# Designing a minibinder against a HicB-like antitoxin

The target is the HicB-like antitoxin domain-containing protein from Secundilactobacillus malefermentans.

Target sequence: MQNDMVSYPAVLTPLENDHFLISFPDIPGAFATAPCLSDAFSLAVDTLGSALLDRPNLPLPSDPPKNQFGPDGSLTILISVDLTHVA

Starting minibinder: SEELLRRGKRIMEENPEETKDAPPDFMSLELVNKDGNPVYIFIFLRKDGSFVLLMDGPEGYSEEEIEEIRRRILEALRRR

Structure prediction before any mutation:
């Protein structure tokens, strides 16, 4: 059974020098910065997985916003991780 | 949302050759075009650092629009 996946929105906010801030509105203290968008995507998965390992109870996820076309500032994506594979 | 999670699991199962070298974790988003039609985008990260981009496109998009969206996302991901 592979239904142990959970999903949380992540906000990717552009910073100077093409860096990105990754934050999770439903998980206080879960954030990171990345030097480019591709690293931000991979780091978002790792950041979420690590934050979930530290919690006995998972927070209730918010729904991500819709109607996003292009990165005009922040980009909200949904990060889905498999809890059976989180180390 | 739960719908994005369900669609992502389904698209992974429907494309096993493209996702076999990636963990089941994925990123997803919903984009809406100028006519109000959504497209769902799923990104899997292979172990070598490359991305698999799969799209679950609803009826409101031409093949040209889908390819342009794919191209722009892949270009943004390769920015390094």

Every structure and outcome here comes from prediction, not from measurement.

## The binder's N-terminus and first strand

What is the expected affinity change for the S1R, S28V, V32I mutant?

Result: A decrease. Binder R1 gains a salt bridge to target D63, and V28 keeps the backbone hydrogen bond to target L78. Binder K9 loses target M5, but the contacts offer no clear explanation for the drop.

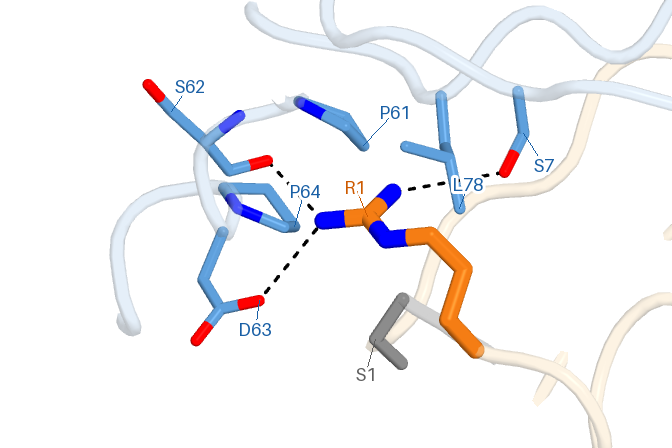
S1R near target P61, S62 and D63, with the old side chain in gray, the new one in orange and target residues in blue. Here and below, any dashes link polar atoms that lie close in one sampled model; the discussion ignores those that don't recur across predictions.

Quick check on F26V, V32P, F51D: predicted gain, loss, or wash?

Result: A large loss, with no reliable binding pose. In the starting design, F26 lies against target M5 and S80, and F51 against target S38 and F41. Shrinking one ring, replacing the other with a charge and putting proline in a strand could each be responsible.

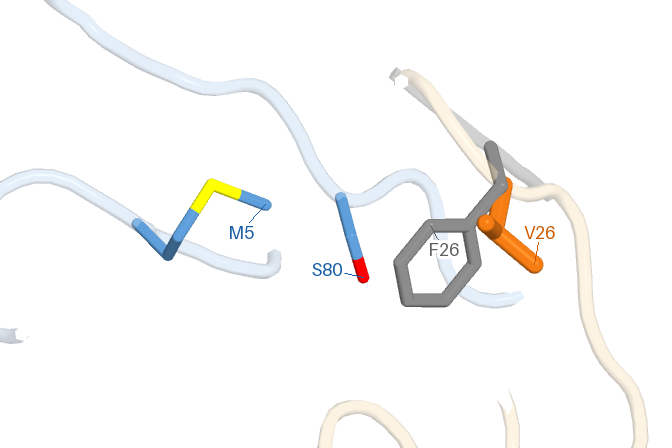
F26V with target M5 and S80.

Does the L4R, F26H, E30Q, L45Q mutant gain or lose predicted affinity?

Result: It gains, and becomes the current lead. Where L45 simply touched target S42, Q45 hydrogen-bonds to it, a plausible benefit of matching an amide to a hydroxyl. H26 preserves the backbone pairing with target S80, Q30 trades contact with target K66 for a backbone hydrogen bond to target Q68, and R4 still rests on target L78. No substitution can take sole credit.

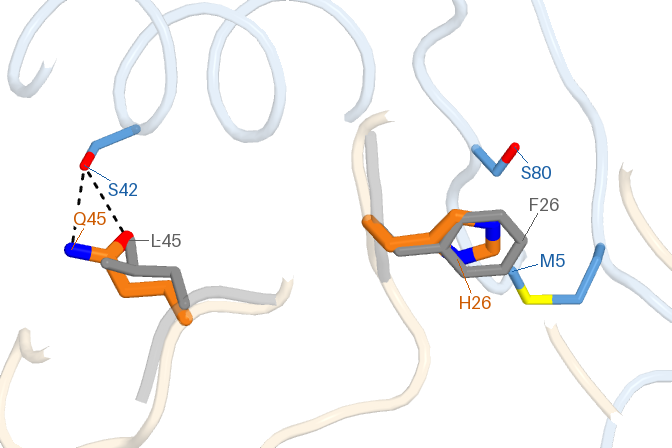
F26H and L45Q with target M5, S42 and S80.

Would swapping the current lead for the R4L, Q30E, F51P mutant improve predicted binding?

Result: No, a setback. The reversions at 4 and 30 keep their contacts, but P51 no longer reaches target S38 or F41. Proline lacks the backbone NH that strands use for pairing, making it the likeliest culprit.

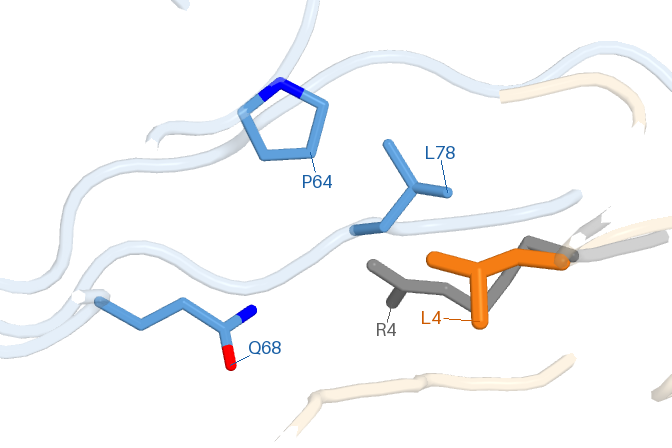
R4L with target P64, Q68 and L78.

Is predicted binding impaired by R4Q, K9R, H26F, Q30E?

Result: Yes, impaired. Binder R9 and F26 both pick up target M5, and E30 forms a salt bridge with target K66, while M27 loses target V45. Added contacts evidently do not guarantee a better prediction.

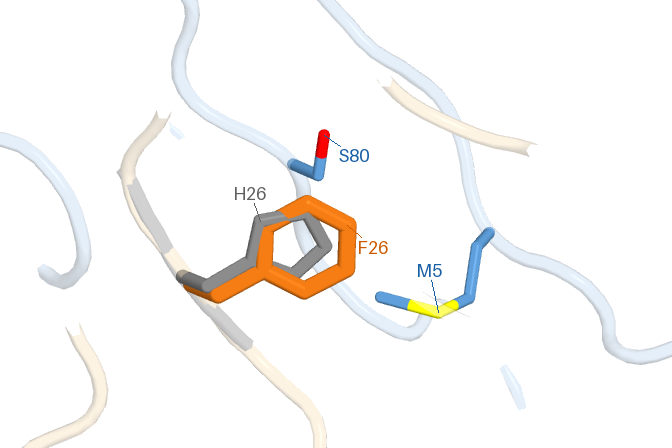
H26F with target M5 and S80.

## The binder's sheet and flanking helices

Is the E13Q, L29I, Q45Y, A76S mutant expected to be a stronger binder?

Result: No, much weaker, and its placement on the target is uncertain. In the current lead, positions 13 and 76 only graze the target, whereas L29 contacts target I77 and Q45 bonds to target S42. A bulky tyrosine may not fit where glutamine does.

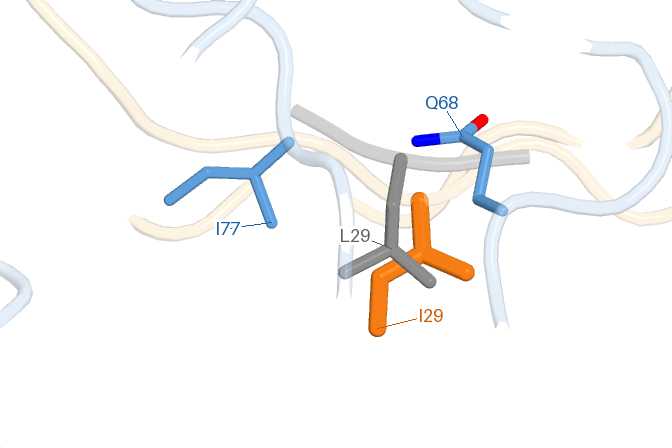
L29I laid onto the earlier design's pose, with target Q68 and I77.

What affinity change is expected from D25N, M27V, I73V?

Result: An increase, so all three carry forward into the current lead. V27 gives up target V45 but keeps the hydrophobic patch of target F41, I77 and I79, and valine is well suited to strands. N25 retains the hydrogen bond to the backbone of target D82, and removing a negative charge beside that aspartate may ease repulsion. Position 73 makes no lasting target contact either way.

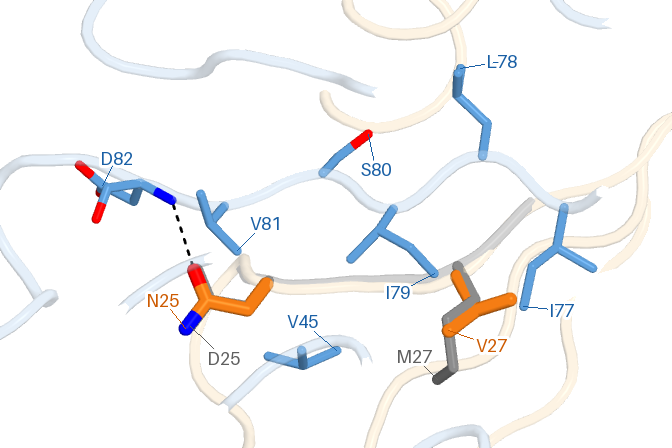
M27V and D25N with target V45, I77, I79, V81 and D82.

R4Y, L5K, F51V: predicted gain, loss, or wash?

Result: A large loss. Y4 still meets target L78, but K5 only brushes target M5, where leucine covered target M5, V6 and S7. V51 loses target S38, and binder L77 loses target L37. Coverage thins at two separate sites, which may account for the size of the drop.

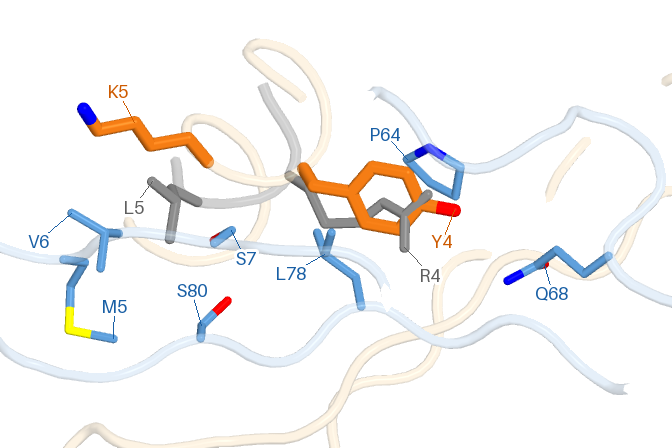
R4Y and L5K with target M5, V6, S7 and L78.

## The binder's C-terminus and the target helix

Does the model have I43V, F51D, R80D gaining or losing affinity?

Result: Losing, heavily, and no dependable complex emerges. In the current lead, I43 touches target F41, F51 touches target S38, and R80 forms a salt bridge with target D39. Both new aspartates would bring negative charge near that acidic target residue, a likely mismatch.

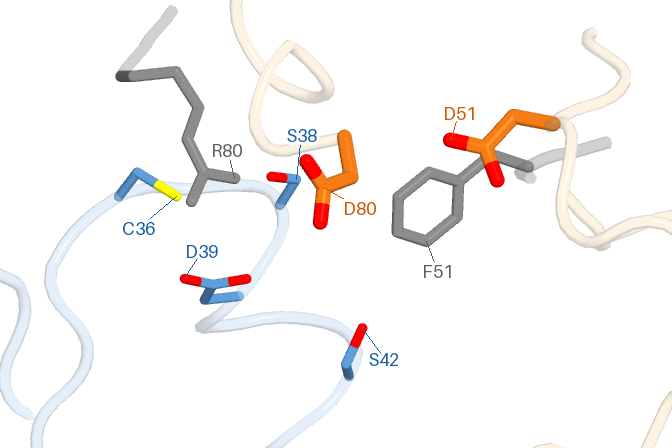
R80D and F51D laid onto the earlier design's pose, with target C36, S38, D39 and S42.

Would the R4L, A76E, R80E mutant be a predicted improvement on the current lead?

Result: No, a setback. L4 keeps target L78, and position 76 remains marginal. E80 forfeits the salt bridge to target D39 and most of the contact with target C36, while binder L77 loses target L37. This again suggests that acid is unwelcome here.

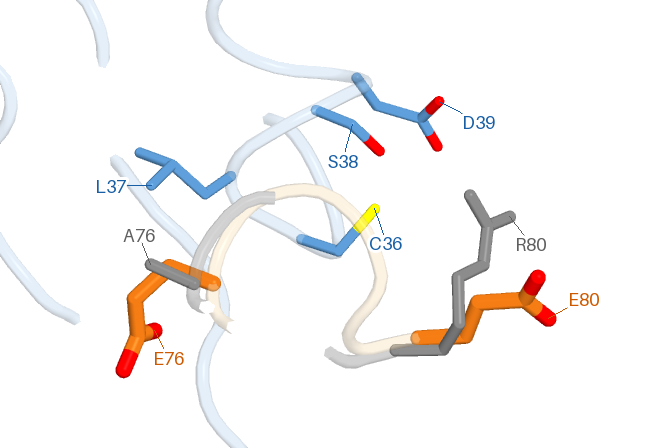
R80E and A76E with target C36, L37, S38 and D39.

Do L5F, L29R, L31M and R79E together impair modelled binding?

Result: Yes, severely, leaving no trustworthy pose. Of these positions, only L5 makes substantial contact in the current lead, against target M5, V6 and S7. Phenylalanine may crowd that site, or arginine may sit poorly near target I77, but the causes cannot be separated.

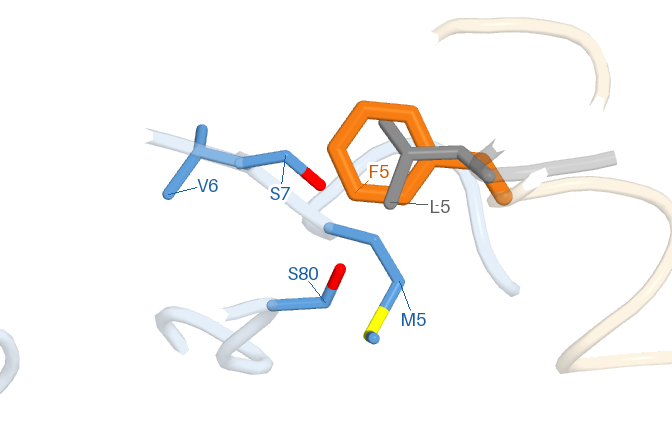
L5F with target M5, V6, S7 and S80.

## Around the paired strands

Is R4F, N25E, I43M predicted to bind more strongly?

Result: No, more weakly. F4 and M43 keep target L78 and F41, respectively, and E25 adds a hydrogen bond to target H85. However, binder P24 loses target D82 and L77 loses its packing against target S38. Restoring negative charge near target D82 may outweigh the new bond.

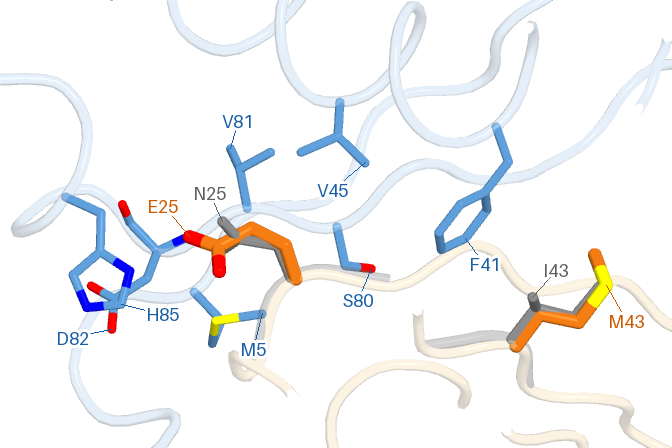
N25E and I43M with target F41, V45, V81, D82 and H85.

What is the expected affinity change for H26F, Q30E, Q45L?

Result: A large decrease. All three restore starting residues. F26 regains target M5 and E30 keeps its backbone bond to target Q68, but L45 cannot hydrogen-bond to target S42. The earlier mutant containing H26F and Q30E kept Q45 and fell less, which hints that this bond matters, though the two differ elsewhere too.

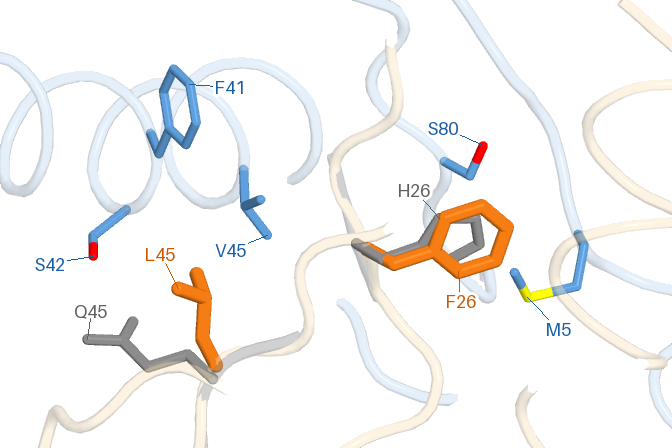
H26F and Q45L with target M5, S42 and S80.

Gain, loss, or wash in the prediction for L5T, H26S, Q45Y, R80V?

Result: A large loss, with no convincing pose. The substitutions replace the side chains that meet target M5, S80, S42 and D39 in the current lead. Valine cannot form the salt bridge, and both Q45Y mutants lack a reliable pose, although neither isolates the tyrosine.

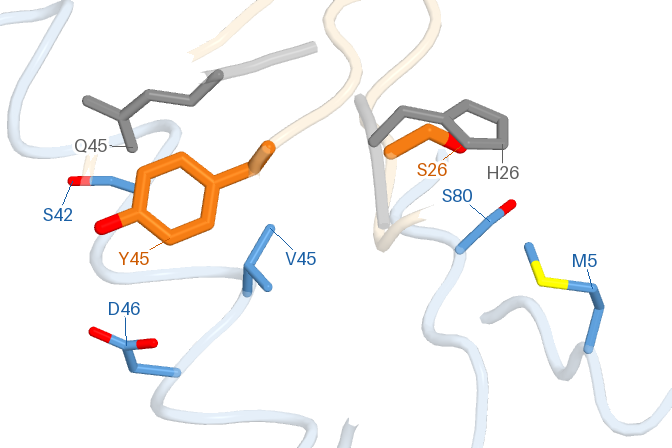
H26S and Q45Y with target M5, S42, V45, D46 and S80.

## The binder's helices, loops and core

Does the L5T, M12Y, T19V mutant gain or lose predicted affinity?

Result: It gains, and takes over as the current lead. T5 lets go of target V6 but keeps target M5 and hydrogen-bonds to target S7, so a small hydroxyl-bearing side chain seems to suit this partly polar site. Binder P24 and N25 also engage target H85, and H26 reaches target M5. Y12 and V19 stay off the target, though they could act through the binder's fold. L5T was also in the previous mutant, a reminder that a group's outcome is no verdict on each member.

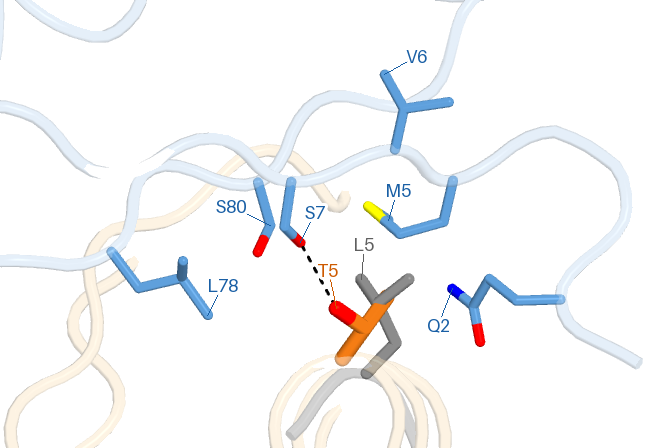
L5T with target M5, V6 and S7.

Would moving to R6Q, P24S, Q30R, L77I improve predicted binding?

Result: No, a setback. Position 6 stays away from the target, and R30 keeps the backbone bond to target Q68. S24 largely loses proline's contacts with target M5, D82 and H85, N25 loses its bond to target H85, and I77 no longer reaches target L37. Proline's rigidity may have held the loop in place.

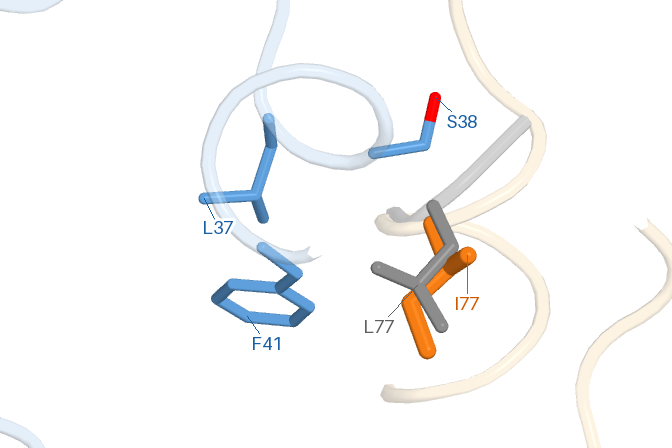
L77I with target L37, S38 and F41.

Is modelled binding impaired by E18L, V52A, L53I?

Result: Yes, impaired. None of these positions holds a target contact before or after, yet binder N25 loses its hydrogen bond to the backbone of target H85. Any effect is presumably indirect, perhaps through the binder's internal packing.

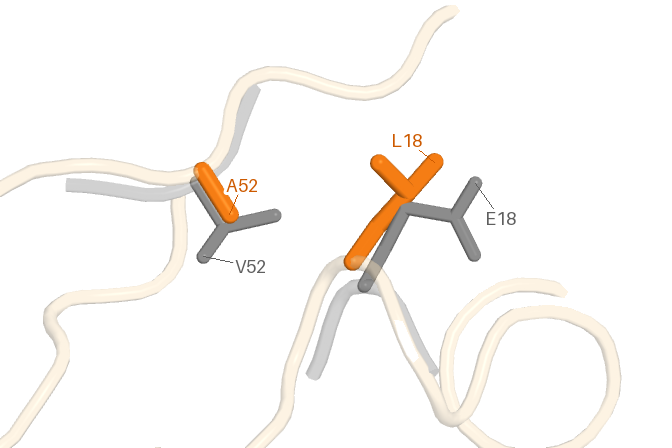
E18L and V52A, with no target residue close enough to be drawn.

## What this target wants from a binder

The best design carries L4R, L5T, M12Y, T19V, D25N, F26H, M27V, E30Q, L45Q and I73V. It has a confidently modelled interface and is predicted to bind far better than the start.

Final sequence: SEERTRRGKRIYEENPEEVKDAPPNHVSLQLVNKDGNPVYIFIFQRKDGSFVLLMDGPEGYSEEEIEEIRRRVLEALRRR

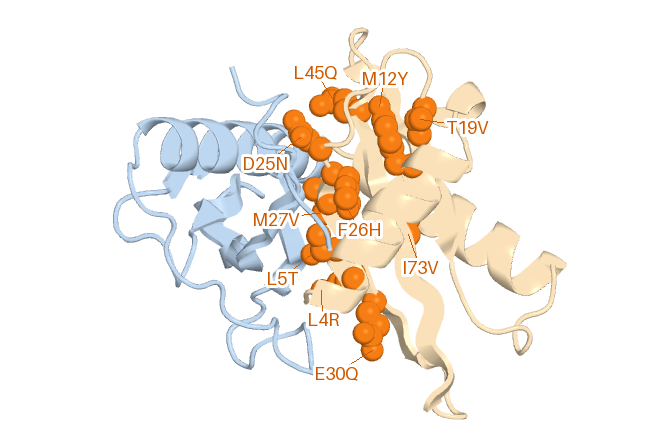
The final complex, with the target in pale blue, the binder in pale orange and side chains that differ from the start as orange spheres.

The predictions favor a binder strand that pairs, through the backbones of positions 26 and 28, with target S80 and L78. Beside it, they favor hydrophobic side chains: V27, L29 and I43 over the patch formed by target F41, I77 and I79, with F51 and L77 against the start of the target helix.

Around that center, they favor polar residues matched to their neighbors: Q45 for target S42, T5 for target S7, H26 by target S80, neutral N25 near target D82, and a positive R80 for target D39. Binder P24 against target H85, R4 over target L78 and Q30 by target Q68 complete the interface.

They disfavor replacing F51, acids at 25 or 80, lysine or phenylalanine at 5, and leucine or tyrosine at 45. Since every mutant combines several substitutions, each of these preferences remains an inference.